The target is the molybdopterin synthase sulfur carrier subunit from the Terrabacteria group.

Target sequence: MATIRIPTPMRRYTNGERLITVTAGTLAAAIADLDRRFPGVRERLLDGEGQLHRFVSVFVGEEDVRLLQGLETPVDEQTEISIIPAMAGGGH

Starting nanobody, numbered sequentially along the chain: DVQLVESGGGLVQAGGSLRVSCAASGRLSDILAFGWFRQAPGKEREFVAAIRWRRGTTYYADSVKGRFTISRDSAKNTVYLQMNSLKPEDTAVYYCAASETGYRRLLVLPGAYEYWGQGTQVTVSS

Backbone model:
Amino acid sequence: MATIRIPTPMRRYTNGERLITVTAGTLAAAIADLDRRFPGVRERLLDGEGQLHRFVSVFVGEEDVRLLQGLETPVDEQTEISIIPAMAGGGH
Amino acid sequence: DVQLVESGGGLVQAGGSLRVSCAASGRLSDILAFGWFRQAPGKEREFVAAIRWRRGTTYYADSVKGRFTISRDSAKNTVYLQMNSLKPEDTAVYYCAASETGYRRLLVLPGAYEYWGQGTQVTVSS
């Protein structure tokens, strides 16, 4: 089981949970598992074409998945997945 | 949950020094790192320094290396930022932040910090 760290602005979509254990495998599988348990969360992470929103970065450990295999990036039981919101044109 | 309160801001002459403090309280068991960020009017919030809580490892933005020092007093749950050789461009609101991640590459990103203080104004006059 991998762990997803939920950023504060998204915790209302996960019933306030900050850490969610999900299926290990790929990032895509982890997001699908997260959305199965918290319907609607997928739309906060993926756009209408099934790609990560431009205002969201996802890290597996210390590496941005856009520099890896994107949604096909492998995730294992020892790795944390961090969802990092970004604001268009500004900080916080 | 976690509360952060900055103090020690003020007006200081260029070339001078100032120390800001961040008192942390609440549920701190999951906090792995603290950071200082700053925001000047009309600019984006900018990383200044971070410290890993347990090991004390520090990281600095290039613009402040050699001039600023982040430190901690774990007995008081307090983080400090000693700012030396201050320049007018250091003028900003300084924010303390706390993160539940210890990953080095994430600590420069404001989005990696779950808790934020209200900020303290530092003004450096020429």

All structures and binding outcomes here are computed predictions, not laboratory measurements.

## Design 1

Q: In the binder's CDR3 loop, Tyr103 rests against target Gly61, Glu62 and Glu80, while Gly111 grazes target Ile84 and Pro85. What do Tyr103Asp and Gly111Ala do together?

A: They are expected to hurt greatly, and the binder can no longer be placed reliably. Aspartate may be repelled by the two glutamates, and alanine may crowd a tight spot, but their effects cannot be separated.

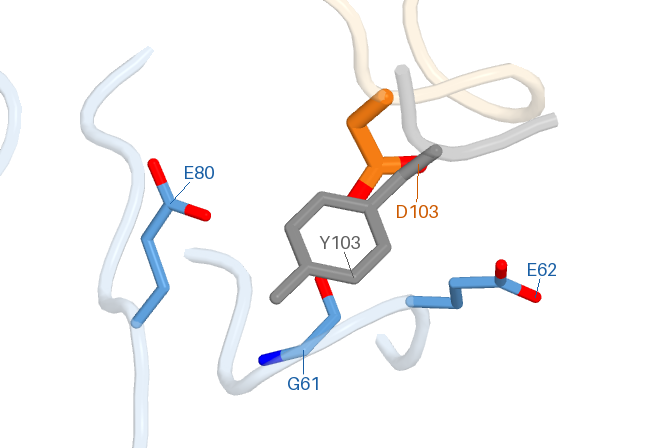
Tyr103Asp is shown near target Gly61, Glu62 and Glu80, with the old side chain gray, the new one orange and target residues blue. Dashes in these pictures mark polar contacts in a single prediction; the text follows the consensus of the predictions, so the two can differ.

## Design 2

Q: Tyr103Val alone puts a small, branched side chain where the ring meets target Gly61, Glu62 and Glu80. How does it compare with the start?

A: The predicted effect is negative, and the binding arrangement becomes uncertain. Valine probably cannot cover the surface that tyrosine does, and it offers no polar group to this acidic patch.

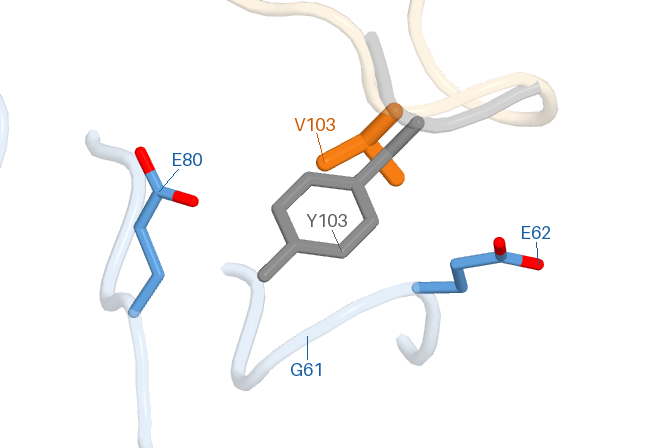
Tyr103Val is shown beside target Gly61, Glu62 and Glu80.

## Design 3

Q: In CDR3, Gly111 lightly contacts target Ile84 and Pro85, and Glu114 skims target Arg5, Thr8 and Arg11. What follows from Gly111Ser with Glu114Ala?

A: This pair is expected to hurt badly. With no dependable model of the complex, contacts cannot explain why. Either added bulk at 111 or lost charge near the arginines could be responsible.

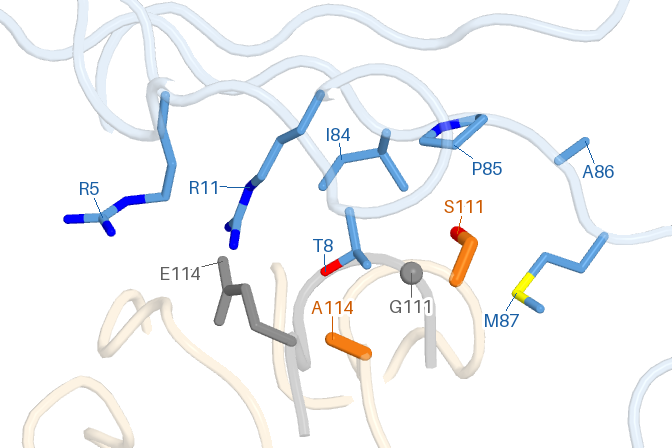
Gly111Ser and Glu114Ala appear with target residues including Arg5, Thr8, Arg11, Ile84 and Pro85.

## Design 4

Q: Binder Glu100 forms salt bridges with target Arg5, Arg11 and Arg18, and Glu114 sits at that patch's edge. Binder Tyr103 covers the acidic patch, where Arg104 makes a backbone hydrogen bond to target Glu62. What happens with Glu100Asp, Tyr103Asn, Arg104Pro and Glu114Asp?

A: The predicted effect is about neutral, so the start remains the best design so far. The binder shifts position. Asp100 keeps the salt bridges, Asp114 bonds with target Thr8 and Arg11, and binder Thr101 meets target Arg5. Asn103 touches only target Glu62, Pro104 has no lasting contact, and binder Arg105 loses its bonds to target Glu62 and Glu63. Gains at the basic patch may offset losses at the acidic one.

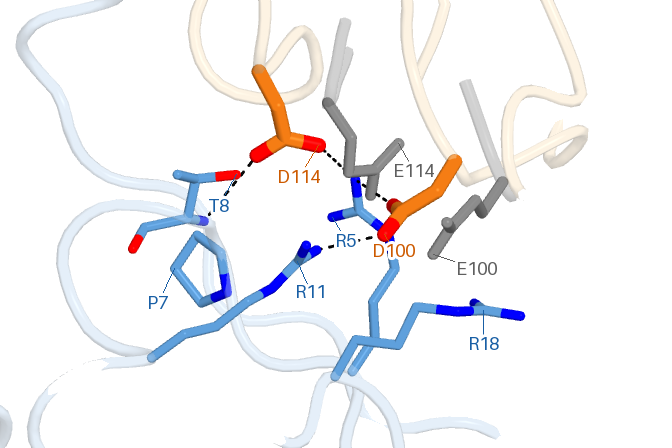
Glu100Asp and Glu114Asp are shown with target Arg5, Pro7, Thr8, Arg11 and Arg18.

## Design 5

Q: Binder Arg104 has a backbone hydrogen bond to target Glu62, and Glu114 only brushes target Arg5, Thr8 and Arg11. What if Arg104Val and Glu114Ala remove both charges?

A: The pair is expected to help, and both replacements are carried forward. Val104 hardly contacts Glu62, but Ala114 gains a backbone hydrogen bond to Thr8, and binder Tyr103 now hydrogen-bonds to the backbone of target Glu80. Smaller side chains may let the loop settle better, though neither replacement can be credited alone.

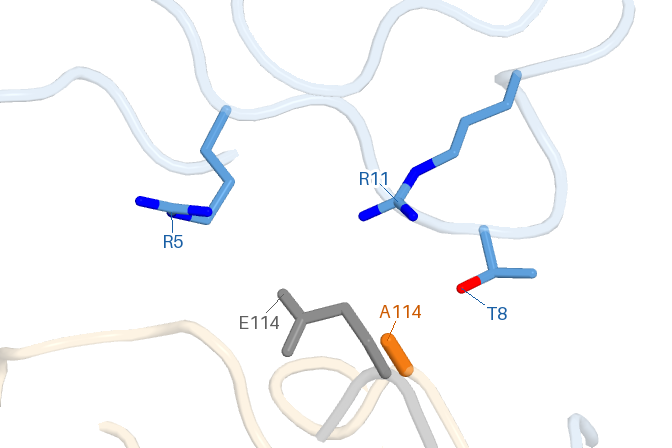
Glu114Ala is shown beside target Arg5, Thr8 and Arg11.

## Design 6

Q: Arg52 in CDR2 has no stable target contact. In the best design so far, Glu100 pairs with target Arg5 and Arg11, Tyr103 lies on the acidic patch, and Ala114 bonds to target Thr8. How do Arg52Thr, Glu100Asp, Tyr103Thr and Ala114Asp fare?

A: Their predicted effect is strongly negative, leaving no trustworthy placement. Losing the tyrosine is a plausible cause, since threonine resembles valine in shape, but the other replacements may contribute.

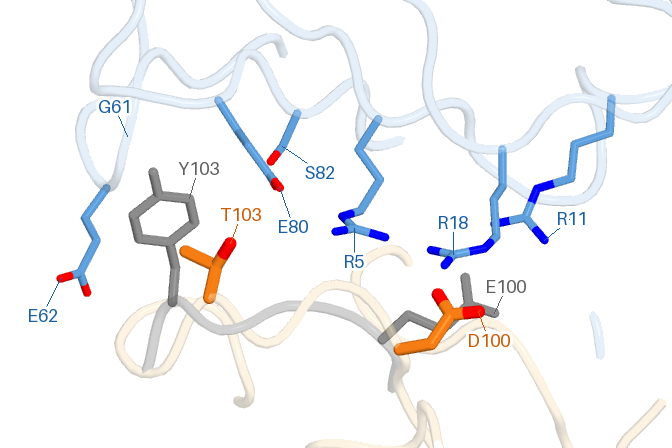
Tyr103Thr and Glu100Asp are overlaid on the earlier design's pose, with target Arg5, Arg11, Arg18, Gly61, Glu62 and Glu80.

## Design 7

Q: Asp30 in CDR1 forms a salt bridge with target Arg18. In CDR3, Leu106 and Leu109 press against target Phe59, Leu109 also meets target Ile84, and Pro110 grazes target Ala88. What comes of Asp30Lys, Leu106Lys, Leu109Glu and Pro110Ser?

A: The combination is expected to hurt severely, and the complex cannot be modelled with confidence. Charged side chains probably suit the hydrophobic patch poorly, because burying them means stripping away water. Lys30 may also repel Arg18.

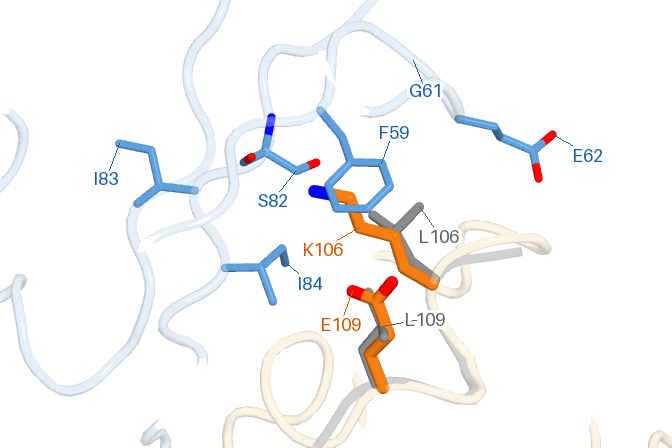
Leu106Lys and Leu109Glu are overlaid on the earlier design's pose, near target Phe59, Glu62 and Ile84.

## Design 8

Q: Arg54Ser changes a CDR2 residue with no lasting target contact. It comes with Glu100Asp facing target Arg5 and Arg11, Tyr103Arg on the acidic patch, and Ala114Asp beside target Thr8. What is the net result?

A: The predicted effect is negative. Ser54 still has no partner, Asp100 pairs with target Arg5 and Arg18, and Asp114 bonds with Thr8 and Arg11. Arg103 lies against target Gly61 and Glu62 and forms a salt bridge with Glu80, but lacks tyrosine's bond to that residue's backbone. Matching charges may not make up for the ring's fit, although no replacement is isolated here.

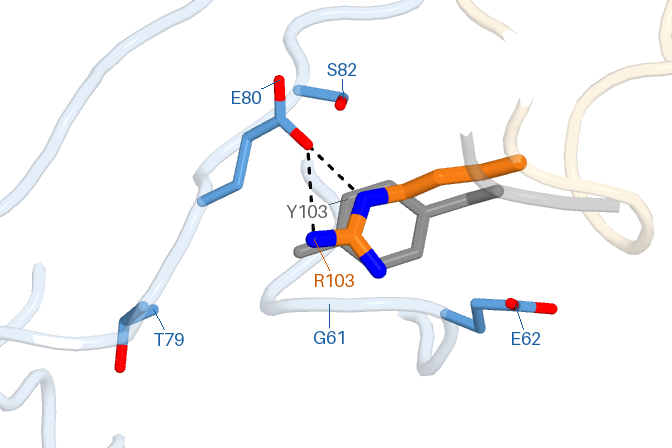
Tyr103Arg is shown among target Gly61, Glu62, Thr79, Glu80 and Ser82.

## Design 9

Q: Gly102 in CDR3 makes no consistent contact with the target. Does stiffening the loop with Gly102Pro matter?

A: It is expected to make little difference and is not kept. Pro102 rests against target Glu80, so the loop seems to accommodate the ring, but the added contact brings no clear benefit.

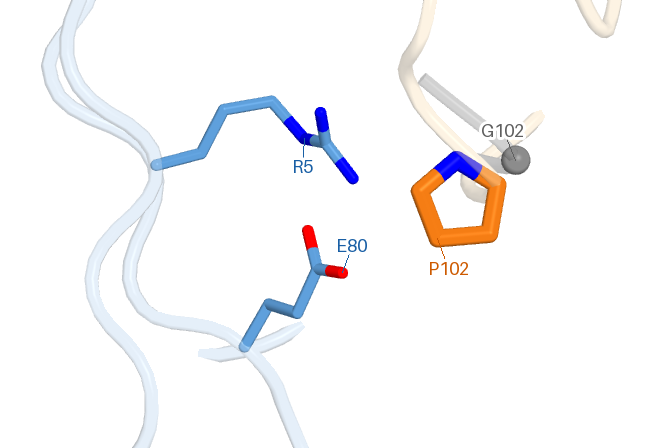
Gly102Pro is shown with target Arg5 and Glu80.

## Design 10

Q: Binder Val104 makes only glancing contact with target Glu62. What does the polar replacement Val104Asn do?

A: The predicted effect is positive, and Asn104 joins the best design so far. It too only grazes Glu62, while binder framework residue Arg45 gains a hydrogen bond to the backbone of target Gly89. The local contacts do not explain the gain; asparagine may suit the loop's shape better than valine.

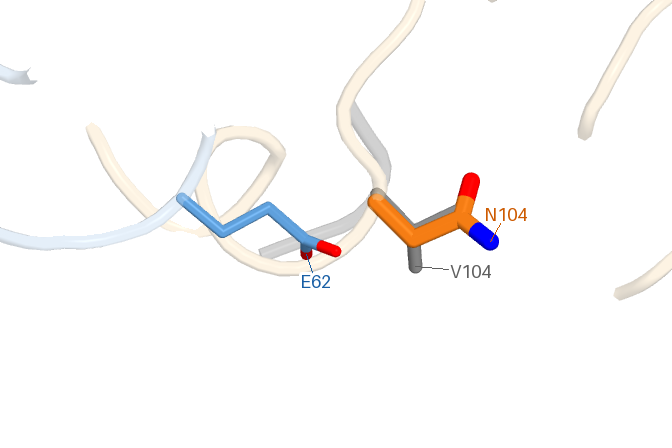
Val104Asn is shown next to target Glu62.

## Design 11

Q: Binder Ala114 hydrogen-bonds through its backbone to target Thr8. How does Ala114Pro compare?

A: Proline is expected to hurt. It only brushes target Thr8 and Arg11, and the backbone bond disappears, as does the bond from binder Arg45 to target Gly89. Proline has no backbone NH and restricts the chain's shape, either of which could explain the loss at Thr8.

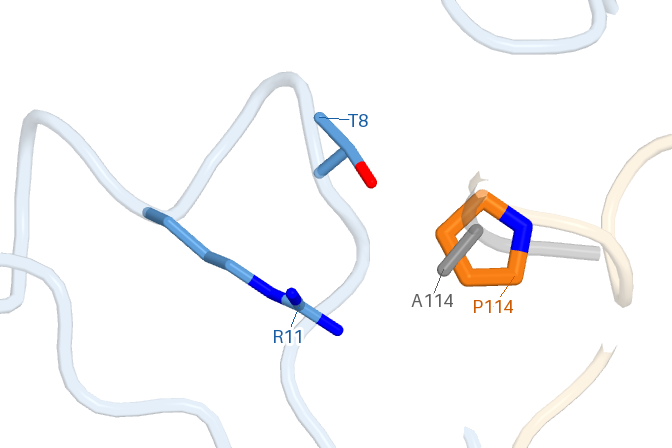
Ala114Pro is shown beside target Thr8 and Arg11.

## Design 12

Q: In CDR1, Asp30 pairs with target Arg18, while Leu32 has no regular partner. In CDR3, Gly102 also lacks one, and Tyr115 skims target Arg11. What do Asp30Trp, Leu32Lys, Gly102Pro and Tyr115Ser do together?

A: They are expected to help, and all are carried forward. Trp30 lies against Arg18 without the salt bridge, and Pro102 meets target Glu80. Lys32 and Ser115 make no persistent contact, and binder Arg45 loses its bond to target Gly89. An aromatic ring can interact favorably with arginine, which may contribute, but the credit belongs to the group. Gly102Pro alone was neutral earlier.

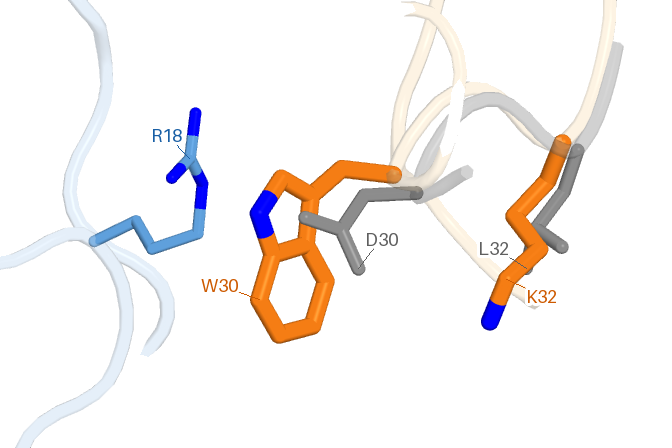
Asp30Trp and Leu32Lys are shown with target Arg18.

## Design 13

Q: Binder Tyr103 still covers target Gly61, Glu62 and Glu80 and bonds to the Glu80 backbone. What is the effect of Tyr103Ser, which has a hydroxyl on a shorter side chain?

A: The predicted effect is strongly negative. Ser103 hydrogen-bonds to Glu62, and binder Glu100 gains a backbone bond to target Arg5, but the ring's packing and its bond to Glu80 are gone. A hydroxyl apparently cannot substitute for tyrosine's reach and broad surface.

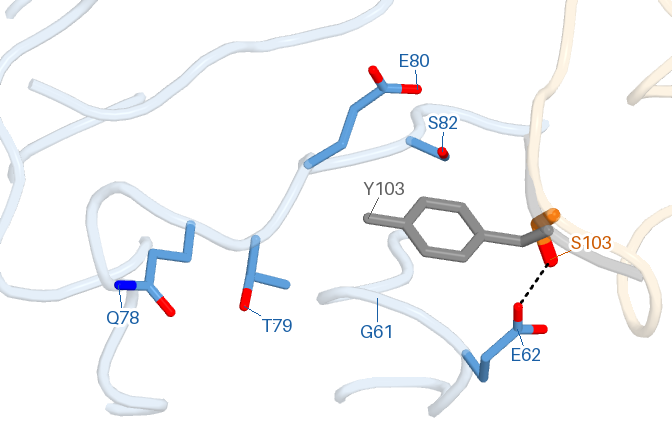
Tyr103Ser is shown with target Gly61, Glu62, Gln78, Thr79, Glu80 and Ser82.

## Design 14

Q: With binder Tyr103 on the acidic patch and Ala114 bonded to target Thr8, what happens when Tyr103Ser is combined with Ala114Asp?

A: This design is expected to hurt greatly. Ser103 again bonds to target Glu62. Asp114 keeps the backbone bond, adds another hydrogen bond to Thr8 and pairs with target Arg11, while binder Glu100 loses its salt bridge to target Arg5. The new polar contacts seem unable to repay the loss of tyrosine.

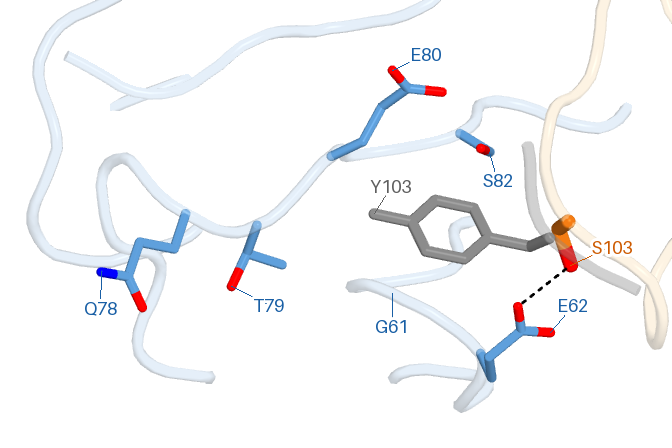
Tyr103Ser appears near target residues including Gly61, Glu62 and Glu80.

## Design 15

Q: Arg105 in CDR3 leans on target Glu62, makes a backbone hydrogen bond to it, and forms a salt bridge with target Glu63. What does Arg105Lys change?

A: The predicted effect is roughly neutral, and arginine stays. Lys105 keeps both Glu62 contacts, and binder Asn104 gains a backbone bond to that glutamate. The Glu63 salt bridge is lost, suggesting it is dispensable when a long, positive side chain remains.

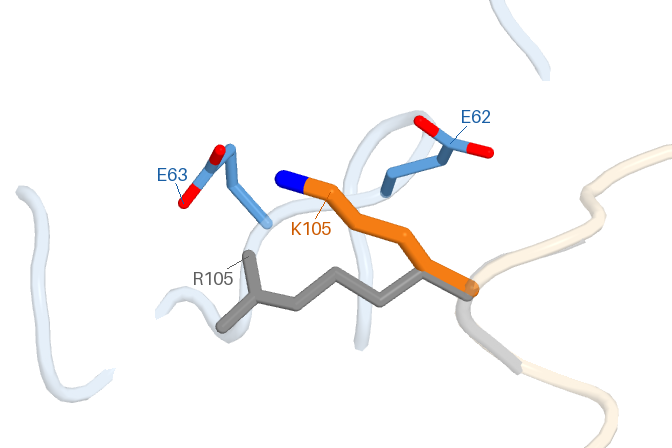
Arg105Lys is shown beside target Glu62 and Glu63.

## Design 16

Q: Binder Glu100 pairs with target Arg5, Arg11 and Arg18, and Leu106 sits against target Phe59 and Glu62. How do Glu100Lys and Leu106Met fare?

A: They are expected to hurt substantially, and no reliable binding arrangement emerges. Placing a positive charge among arginines is the likelier cause, since methionine remains hydrophobic, but neither replacement is tested alone.

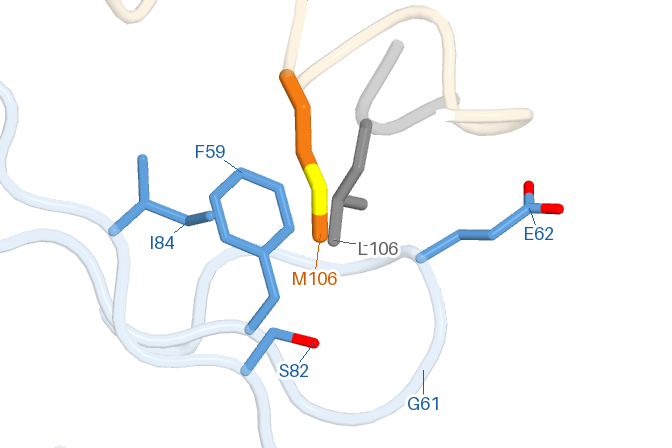
Leu106Met is shown with target Phe59, Gly61, Glu62, Ser82 and Ile84.

## Design 17

Q: Binder Tyr103 covers the acidic patch, Leu109 contacts target Phe59 and Ile84, Ala112 grazes that same Ile84, and Ala114 bonds to target Thr8. What follows from Tyr103Ile, Leu109Thr, Ala112Gln and Ala114Met?

A: A large negative effect is predicted, with the binder's position left uncertain. Losing both the aromatic ring and leucine's hydrophobic surface may undermine adjacent contacts, while the larger residues at 112 and 114 could add crowding.

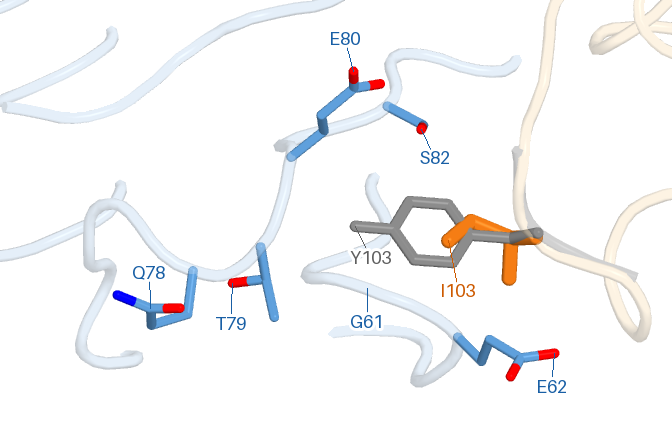
Tyr103Ile is overlaid on the earlier design's pose, near target Gly61, Glu62 and Glu80.

## Design 18

Q: Binder Gly111 lightly touches target Ile84, Pro85 and Ala88. What does Gly111Ser do by itself?

A: It is expected to hurt sharply, and the binder has no dependable placement. There may be no room for a side chain, or the loop may need backbone angles that favor glycine. Either explanation also fits designs 1 and 3, which replace this residue.

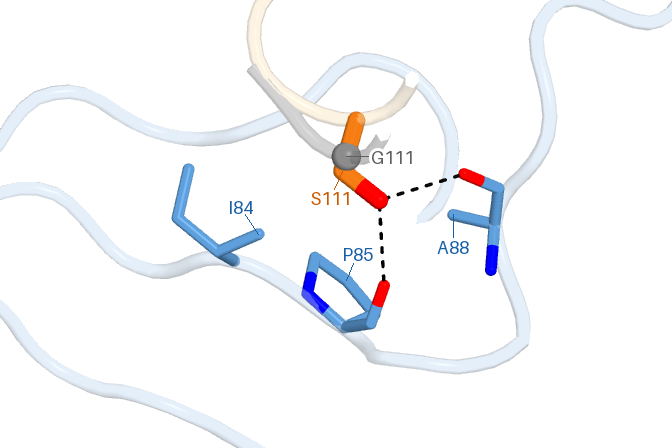
Gly111Ser is shown beside target Ile84, Pro85 and Ala88.

## Design 19

Q: Binder Arg105 engages target Glu62 through packing and a backbone bond, and Glu63 through charge. How does Arg105His compare?

A: The predicted effect is strongly negative. His105 touches and hydrogen-bonds to Glu62, but the backbone bond and salt bridge are gone. Lysine also loses that bridge with little consequence, so the likelier causes are the missing backbone bond or histidine's shorter, mostly uncharged side chain.

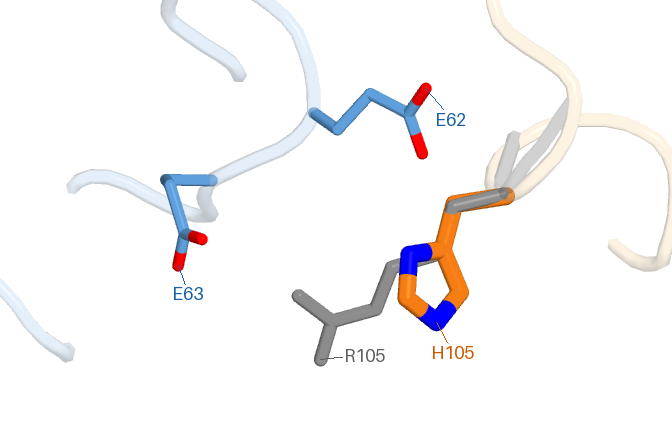
Arg105His is shown with target Glu62 and Glu63.

## What this target wants from a binder

The best overall is design 12, which is predicted to bind far better than the start. It carries Asp30Trp, Leu32Lys, Gly102Pro, Arg104Asn, Glu114Ala and Tyr115Ser, and its interface is modelled with confidence.

Final sequence: DVQLVESGGGLVQAGGSLRVSCAASGRLSWIKAFGWFRQAPGKEREFVAAIRWRRGTTYYADSVKGRFTISRDSAKNTVYLQMNSLKPEDTAVYYCAASETPYNRLLVLPGAYASWGQGTQVTVSS

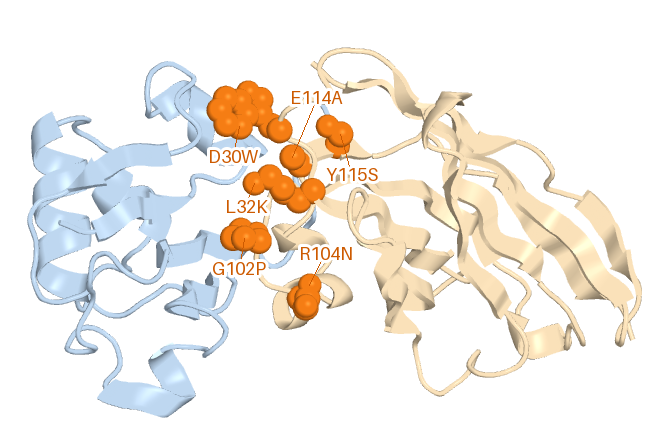
The final complex shows the target in pale blue and the binder in pale orange, with side chains that differ from the start as orange spheres.

The predictions favor a CDR3 that matches three target surfaces. The basic patch of Arg5, Arg11 and Arg18 suits an acidic residue at binder position 100. The acidic patch around Glu62, Glu63 and Glu80 suits tyrosine at 103 and a long, positive side chain at 105. The hydrophobic patch of Phe59 and Ile84 suits the leucines at 106 and 109, although these, like Glu100, are changed only in combinations.

Around that core, the predictions favor glycine at 111, asparagine over valine at 104, and alanine at 114 with its backbone bonded to target Thr8. Binder Trp30, Pro102 and framework Trp116 add packing against target Arg18, Glu80 and Ala88, respectively.

They disfavor serine at 111, proline at 114, histidine at 105 and replacing Tyr103, whose loss breaks even only in one combination that shifts the binder. Less directly, they argue against a positive charge at 100 or charges facing the hydrophobic patch. Extra salt bridges alone are a poor guide to predicted binding, especially when they come at the expense of packing and backbone hydrogen bonds.